User: The target is a pseudouridine synthase from Eubacteriales, or possibly one domain of it, and the binder is a 94-residue minibinder.

Target sequence: MKQFTVTQAEAGQRLDKFLGKYLNKAPKSFLYKMMRKKNITLNGKKAAGSEKLVSGDEIRLFFSDETIEKFSELQLPEAQGKLSVIYEDEHILLVNKPEGILSQKAEPEDISMVEEAQAYLLHTGAVTEESLRTFRPSVVNRLDRNTSGILAVGKDLAGAQELSRLFKERSLHKYYYCLVKGRVEEKARIKGYLVKNEATNRVTVEKEPMGREALPIETEYIPLDSDGEVTLLKVLLVTGRTHQIRAHLSSVGHPILGDHKYGDPVLNARVKEEYHLTHQLLHAAILTFPKLEGTLAYLSGRTFQAPLPKKFARILTQRKLSVEGNAEHGTAGKEETICRHGIPEA

Starting binder: DDDDFYENELESLELLSVEEDARGVRVRTYRARLNDGTDDTYLFRAFQYPNGDIYPAPLFNPDDDDDDGFFDDDDSFGFYFLLVQQRLFQLLRR

Backbone model:
């Protein structure tokens, strides 16, 4: 008999997922059979496999040590190095992150964009097993698990230092596309204060600071196209706080479609039925470099663009919405106003 | 002199615990103090794999599937993550 007490690091995952990692050579059918027979129990009870583990849960395996060893092998997942590359040179790599994958790992077994980028760079010979011992390429910015778009990677220490500094200083222009509830007819630059609720792990946006923990935020958006029920926005991220676009747009009555945390539950139920959409339609689409000196000076003034994810693009087509606007909606050409020089509306 | 500016951004990185799982992965928990004019500290983890690879990781919030870490500032994230990685390589090399 083997017994585990679930740690905080292991909590929050399903029991069957946990068991599959420990008994990684066992078929799923075997695991469920053993749960049905009470050869696997959770807190002394028959386990179903779908239980979400909490810290302190007791899992018992009524197997011989031989059986556990037979179905256990210590192995870690292996990244494949498959990336959607937007741009690459000696110092930097820009990739288009799909939704559903983490920017960086949260658990030892995760394969995130960091691991995929490292595997890619090994395959191309840009890094070696030896060079990874002194510098390991990583993302210099983050997108939420279910937000798609541009991630930047420094391929060497100099590139990583300069890229990460540019993000920290907010010197880069970062533009997103998103689909929001309601009709938005006018460009706006909105300001507020982001307040984190530690008990619910949600952020809210208030018009005035309510204490020392309120963080100033600023978001600019331009409506590109609308069918009256929803609006496609181009969003300039003036500040870059966690969940900022999602919370800020919700606070002004235009929550993003599919957003389970800040979105509109009624609209989300409809778009889930219509499109199988269960996450925010939010895409980090455009990255513009400022005038630069030093190592990355050759990137001065350059703009890079990530294509929309297929589901996002398909929803736009089905609703007859376009980033260039639609003459039938009276919106053709609106993108030119915000993107042409990036400066006139200062 | 300008190199010293980056060394001053991470005041300290204190090892709090090391847990090794059945896979041979060591999960190290660190307390970081940033040189940001506050007395605040932050928790980072690092995963040290049997092959010698080491990855710093943010402290995970188990109540939010969308949350990739405990930093509320995605603009500064990459800068401090790089600092922690480089400090860990210095501390764990022999």
């Amino acid at each position: 008999m083997k017994q585990f007490t679930v740690t905080q690091a292991e909590a929050g995952q399903r029991l069957d997922k946990f068991l599959g990692k420990y008994l990684n050579k066992a078929p799923k059918s075997f695991l469920y059979k053993m749960m049905r027979k009470k050869n696997i129990t959770l807190n002394g009870k028959k386990a179903a496999g779908s239980e979400k583990l909490v810290s302190g849960d007791e899992i018992r395996l009524f197997f011989s040590d031989e059986t556990i060893e037979k179905f256990s092998e210590l192995q870690l997942p292996e990244a494949q190095g498959k990336l959607s590359v937007i741009y690459e040179d000696e110092h930097i790599l820009l990739v288009n992150k799909p939704e559903g994958i983490l920017s960086q790992k949260a658990e030892p077994e995760d394969i995130s964009m960091v691991e995929e980028a490292q595997a890619y760079l090994l395959h191309t010979g840009a890094v070696t097993e030896e060079s990874l011992r002194t510098f390991r390429p990583s993302v210099v910015n983050r997108l939420d698990r279910n937000t798609s778009g541009i991630l930047a990677v420094g391929k060497d220490l100099a590139g990583a230092q300069e890229l990460s500094r540019l993000f920290k200083e907010r010197s880069l222009h970062k533009y997103y596309y998103c689909l929001v509830k309601g009709r938005v007819e006018e460009k706006a630059r909105i300001k507020g204060y982001l307040v984190k609720n530690e008990a619910t792990n949600r952020v809210t946006v208030e018009k005035e600071p309510m204490g020392r923990e309120a963080l100033p935020i600023e978001t600019e958006y331009i409506p590109l196209d609308s069918d009256g029920e929803v609006t496609l926005l181009k969003v300039l991220l003036v500040t870059g706080r966690t969940h900022q676009i999602r919370a800020h747009l919700s606070s002004v009555g235009h929550p993003i479609l599919g957003d389970h945390k800040y979105g509109d539950p009624v609209l989300n139920a409809r778009v889930k039925e219509e499109y199988h959409l269960t996450h925010q339609l939010l895409h980090a689409a455009i990255l513009t470099f400022p005038k630069l000196e030093g190592t990355l000076a050759y990137l001065s003034g350059r703009t890079f663009q990530a294509p929309l994810p297929k589901k996002f693009a398909r929803i736009l087509t089905q609703r007859k919405l376009s980033v260039e606007g639609n003459a039938e909606h009276g919106t053709a050409g609106k993108e030119e106003t915000i993107c042409r020089h990036g400066i006139p509306e200062a | 002199d300008d190199d010293d500016f980056y060394e001053n951004e991470l005041e300290s990185l204190e090892l709090l615990s090391v847990e090794e799982d059945a896979r041979g992965v060591r999960v190290r928990t660190y307390r970081a103090r940033l040189n940001d004019g506050t007395d605040d500290t932050y928790l980072f983890r690092a995963f040290q794999y049997p092959n010698g690879d080491i990855y710093p990781a943010p402290l995970f919030n188990p109540d939010d599937d969308d949350d990739d870490g405990f930093f509320d500032d995605d603009d500064s994230f990459g800068f401090y993550f790089l600092l922690v990685q480089q400090r860990l390589f210095q501390l764990l090399r022999r």

What is the site like?

Reply: It is mostly loops and helices, with many basic side chains, including the target's Arg136, Arg142, Lys168 and Arg170, and a nonpolar patch around Phe135 and Leu157. The binder meets it with a sheet, an acidic loop and its second helix. All structures and effects on binding here come from computation, not experiment.

User: I'll compare each variant with the parent, the best design so far. Substituted residues are the binder's, and their partners are the target's. What about F77Y+F79Y? Phe77 packs against Gln104, Val139, Asn141 and Arg142, and Phe79 against Ser164 and Lys168.

Reply: The pair is predicted to be tolerated, with no gain, so the parent stays. Tyr77 keeps Gln104 and Arg142, and Tyr79 keeps both partners. The rings probably do much the same job with hydroxyls attached.

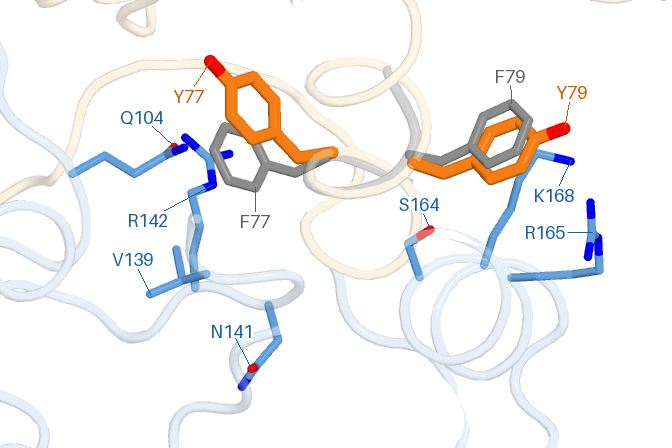
F77Y+F79Y near target Gln104, Arg142, Ser164 and Lys168, with old side chains gray, new ones orange and target residues blue. Here and below, any dashes link polar atoms that lie close in one sampled model; the discussion ignores those that don't recur across predictions.

User: And R23V+D73Y? Arg23 touches Leu74 and forms a salt bridge with Glu109, while Asp73 pairs with Arg241.

Reply: This scores far below the parent and is dropped. No reliable binding arrangement emerges, so there are no new contacts to read. Removing two charge pairs may be responsible, but neither substitution can be singled out.

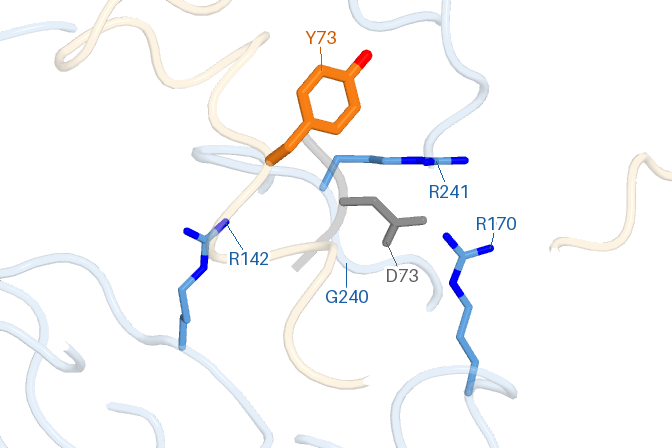
D73Y laid onto the parent's pose, near target Arg170 and Arg241.

User: In D67E+G78R, loop residue Asp67 has no lasting partner, and Gly78, in the second helix, only grazes Val140 and Ser164.

Reply: The variant is predicted to be damaging and is set aside. Glu67 hydrogen-bonds to His260, while Arg78 presses against Asn141 and Arg142, bringing its positive charge near Arg142 and Lys174. The binder shifts and loses several sheet contacts. Crowding and repulsion at 78 are plausible causes.

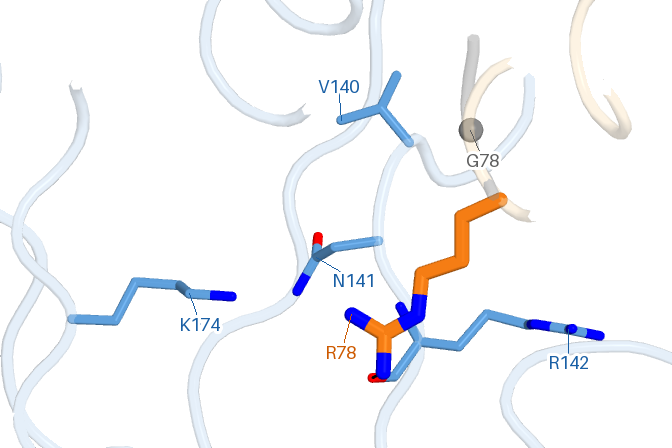
G78R beside target Val140, Asn141, Arg142 and Lys174.

User: What does F47T+P58L do? Both sit in the sheet, Phe47 lying along Lys105 through Pro108 and Pro58 against Gln104.

Reply: It scores level with the parent, which stays. Thr47 has no stable contact, and Leu58 merely brushes Gln104 and Arg142. Gains elsewhere, including a backbone hydrogen bond from binder Gly78 to target Val140, may offset the lost packing.

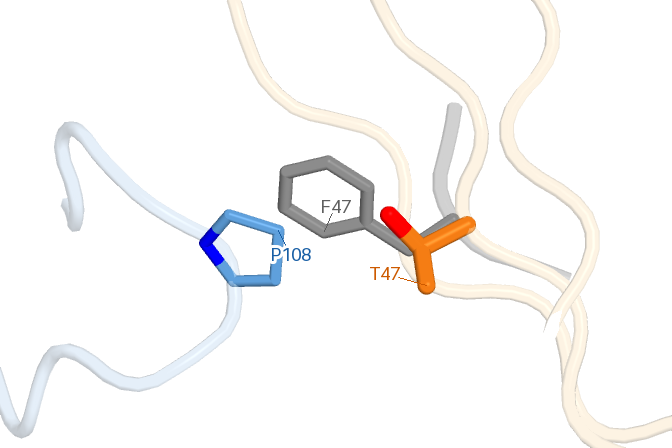
F47T near target Pro108, with the old binder laid onto the new pose.

User: How about R23N+Y49W? Arg23 meets Leu74 and Glu109. Tyr49, in the sheet, packs on Leu76 and Pro108 and hydrogen-bonds to Lys105 and the Pro108 backbone.

Reply: The prediction is neutral, leaving the parent in place. Asn23 loses both partners, and Trp49 retains the packing without the hydrogen bonds. Those polar links, including the Arg23 salt bridge, appear dispensable.

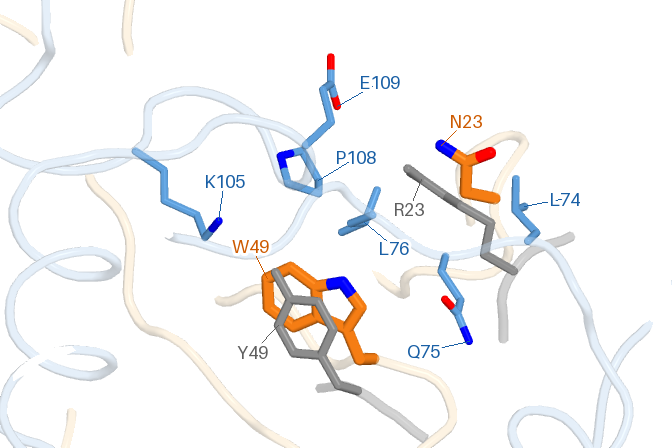
R23N+Y49W near target Leu74, Leu76, Lys105, Pro108 and Glu109.

User: Take P58A+D74E. Pro58 rests on Gln104. Asp74, in the second helix, pairs with Arg142 and makes a backbone hydrogen bond to Gly240, but lies near the like-charged Asp144.

Reply: This is predicted to be advantageous and becomes the parent. Ala58 hydrogen-bonds to Gln104 through its backbone. Glu74 keeps both bonds, adds one to Thr242 and no longer sits close to Asp144. Binder Phe70 also gains packing on target Asn201 and Thr242. The longer acid probably places its charge better, though Ala58 may share the credit.

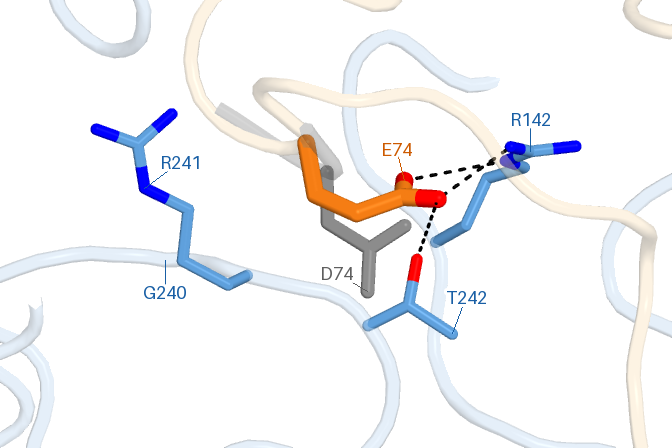
D74E among target Arg142, Gly240, Arg241 and Thr242.

User: From there, what about E74L+Q86F? Glu74 bonds to Arg142, Gly240 and Thr242. Further along the helix, Gln86 touches Leu157 and hydrogen-bonds to the Thr134 backbone.

Reply: It falls below the parent and is not kept. Leu74 retains the backbone bond and packs along Gly240 through Thr242, while Phe86 only packs on Leu157. Binder Phe70 loses its packing too. Nonpolar bulk seems a poor replacement for the salt bridge and side-chain hydrogen bonds.

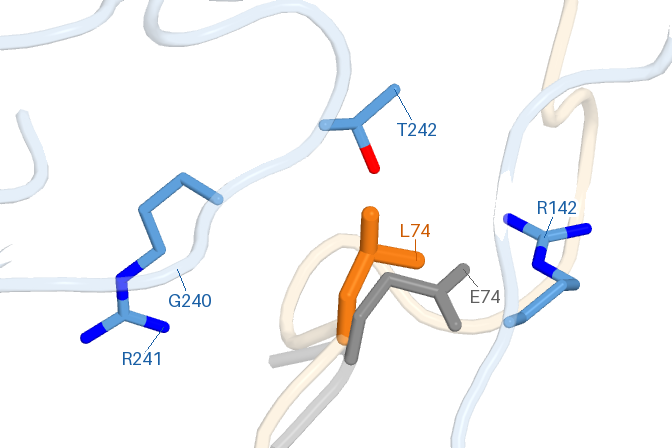
E74L near target Arg142, Gly240 and Thr242, with the old binder laid onto the new pose.

User: And Y6F+F47M? Tyr6, in the first helix, just skims Leu157 and Gln161, while Phe47 covers Lys105 through Pro108.

Reply: Together they are predicted to be tolerated, without displacing the parent. Phe6 settles on Gln161, and Met47 touches only Pro108. As with threonine, the ring at 47 looks replaceable.

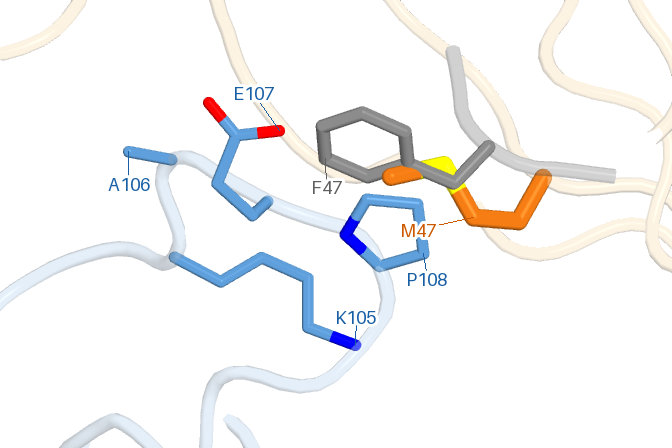
F47M beside target Lys105, Ala106, Glu107 and Pro108.

User: Consider D66H+G78Q. Loop residue Asp66 pairs with Arg246 and touches His260, and Gly78 shares a backbone hydrogen bond with Val140.

Reply: The predicted effect is damaging, so the parent stands. His66 gives up the salt bridge and hardly reaches Glu107 and Asn201. Gln78 bonds to the Val139 backbone and packs along Val140 through Arg142, and the binder shifts again. Since glutamine is uncharged, bulk at 78 may be the common problem, although both variants also alter the loop.

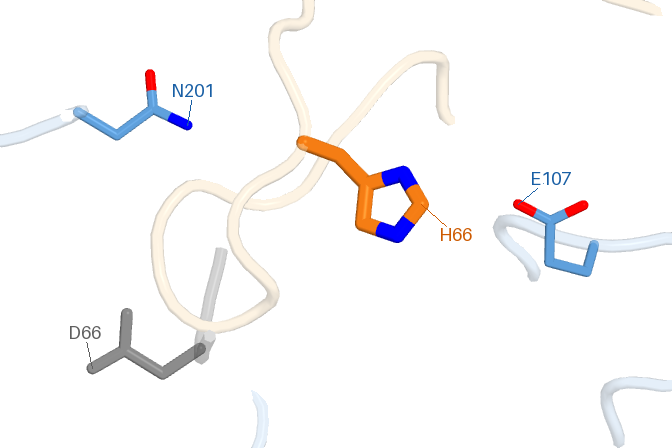
D66H near target Glu107 and Asn201, with the old binder laid onto the new pose.

User: What about D63N+F70R, both in that loop? Asp63 scarcely touches Asn201, and Phe70 packs against Lys196, Asn201 and Thr242.

Reply: The score is essentially unchanged, and so is the parent. Asn63 grazes Glu198, and Arg70 makes only glancing contact with Arg142 and Lys196. Phe70's packing therefore seems optional, making its loss an unlikely explanation for the E74L+Q86F result.

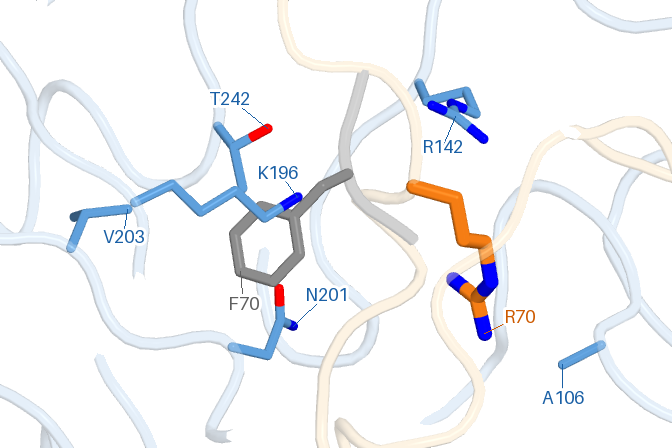
F70R near target Arg142, Lys196, Asn201 and Thr242.

User: In F47K+Y55G, Phe47 lies on Lys105 through Pro108, and Tyr55, on the neighboring strand, packs against Arg136.

Reply: This is predicted to be severely damaging and is discarded. The model finds no dependable placement for the binder. Position 47 accepts threonine and methionine, so losing that ring alone is an unlikely cause. A positive charge near target Lys105, the missing Tyr55 ring or a sheet weakened by glycine could each contribute.

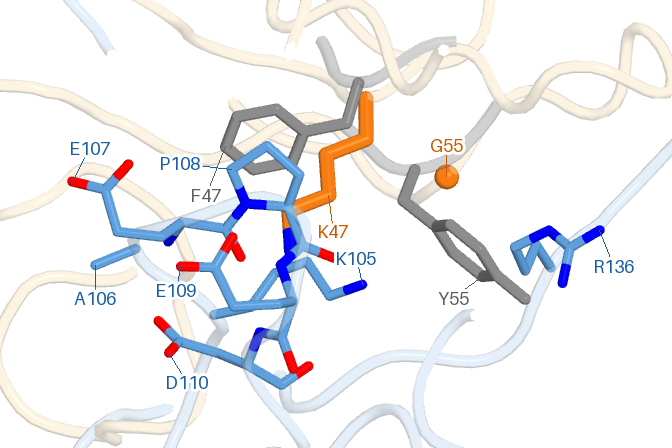
F47K+Y55G laid onto the parent's pose, near target Lys105, Pro108 and Arg136.

User: How does D53Q+F79N fare? Asp53, in the sheet, forms a salt bridge with Arg136, and Phe79 touches Ser164 and Lys168.

Reply: It scores about even with the parent and is not adopted. Gln53 only brushes Glu129, while Asn79 still meets Lys168. Neither the salt bridge nor the ring appears essential.

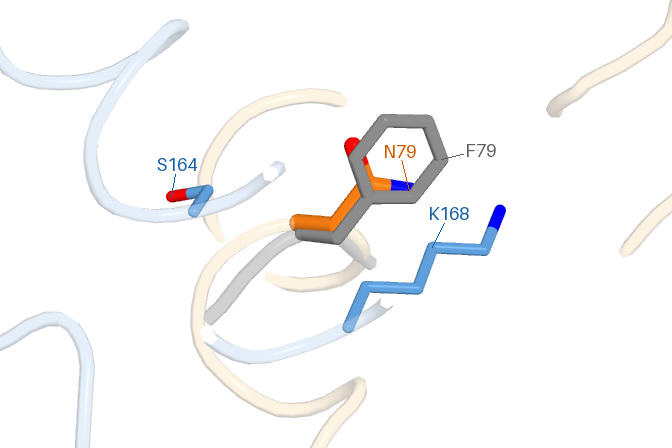
F79N beside target Ser164 and Lys168.

User: And E74S+D75Y? Glu74 bonds to Arg142, Gly240 and Thr242. Asp75 forms salt bridges with Arg170 and Lys174, and hydrogen bonds with the Lys168 and Gly240 backbones.

Reply: The variant scores below the parent, which is retained. Ser74 bonds only to Gly240. Tyr75 keeps the Lys168 backbone bond, packs on Arg170, Lys174 and Thr239, and reaches the Leu237 backbone. Neither can form salt bridges, which suggests this basic patch prefers acids to added packing.

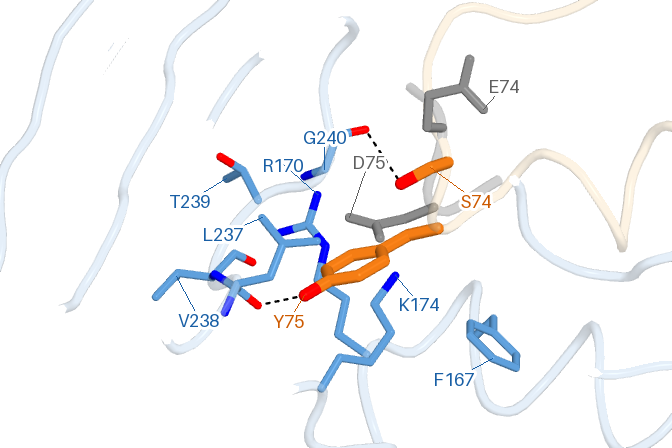
E74S+D75Y near target Arg170, Lys174, Thr239 and Gly240.

User: What of Y55W+D67G? Tyr55 leans on Arg136, and in this parent Asp67 hydrogen-bonds to His243 and pairs with Lys261.

Reply: It is predicted to be tolerated but no better, so the parent remains. Trp55 keeps Arg136 and adds the target's Gln75 and Gln118, while Gly67 loses its partners and the binder shifts. The larger ring may compensate for those losses, and a shift evidently need not be harmful.

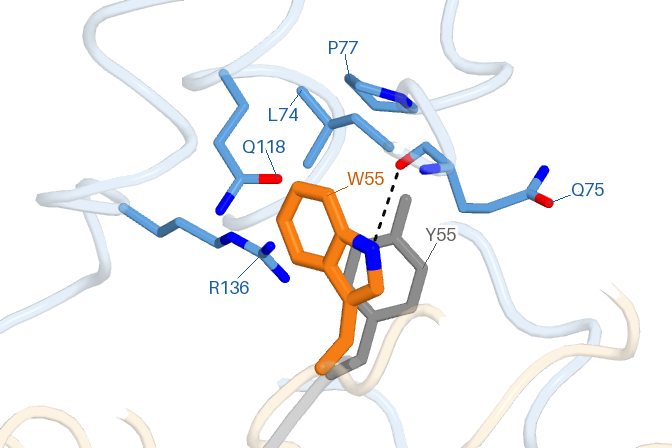
Y55W near target Gln75, Gln118 and Arg136, with the old binder laid onto the new pose.

User: How about R23S+F77Y? Arg23 meets Leu74 and Glu109, and Phe77 packs on Gln104, Asn141 and Arg142.

Reply: This scores on a par with the parent and is not carried forward. Ser23 makes no lasting contact. Tyr77 packs on Gln104 and Arg142 and hydrogen-bonds to Gln104, with no net benefit. Arg23 again looks dispensable, pointing to D73Y, or valine specifically, in the earlier R23V+D73Y result.

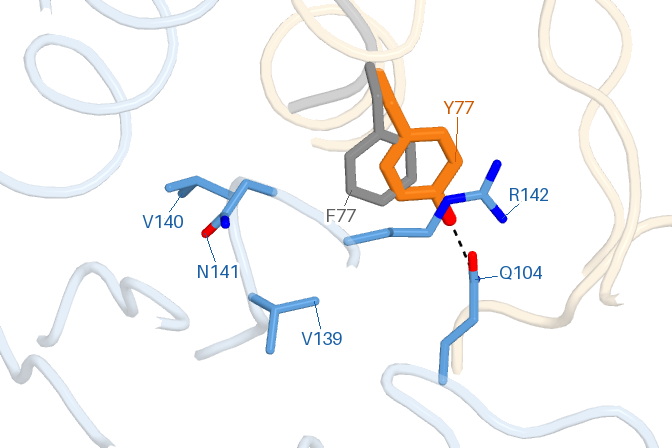
F77Y beside target Gln104, Asn141 and Arg142.

User: And S76A+F79Y? In the second helix, Ser76 touches Lys168, and Phe79 touches Ser164 and Lys168.

Reply: The pair scores above the parent and replaces it. Ala76 still meets Lys168, Tyr79 adds Arg165, and binder Tyr55 gains contacts with target Lys105 and Glu115. Alanine may steady the helix while tyrosine extends its packing. However, F79Y brings no gain alongside F77Y, and neither substitution appears alone, so the credit stays shared.

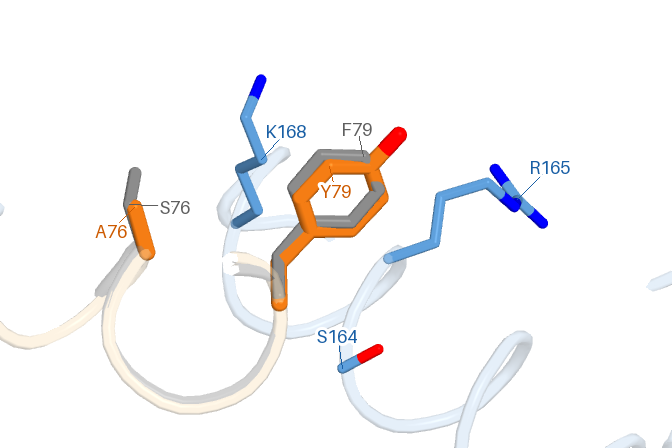
S76A+F79Y near target Ser164, Arg165 and Lys168.

User: Which design is best overall?

Reply: The one carrying P58A+D74E+S76A+F79Y. It scores far above the start, with a confidently predicted interface.

Final binder: DDDDFYENELESLELLSVEEDARGVRVRTYRARLNDGTDDTYLFRAFQYPNGDIYPAALFNPDDDDDDGFFDDEDAFGYYFLLVQQRLFQLLRR

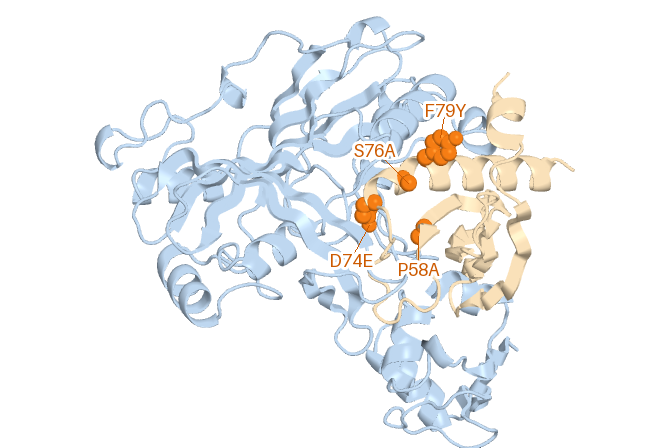
The whole final complex, with the target pale blue, the binder pale orange and side chains that differ from the start as orange spheres.

User: So what does this target want from a binder?

Reply: The predictions favor acids at the start of the second helix: binder Glu74 facing target Arg142 and Thr242, and binder Asp75 facing target Arg170 and Lys174. They also favor glycine at 78, where the helix approaches the target backbone, and an aromatic ring at 55 against target Arg136. The best design adds alanines at 58 and 76 and tyrosine at 79. Binder Leu82 and Phe89 pack around target Phe135, though neither is varied.

Binder positions 23, 47, 49, 53, 70 and 77 accept at least some change. The predictions argue against neutralizing 74 and 75, adding bulk at 78, or combining lysine at 47 with glycine at 55, and suggest caution over replacing Asp73. Because every variant changes two residues, these single-position preferences remain inferences.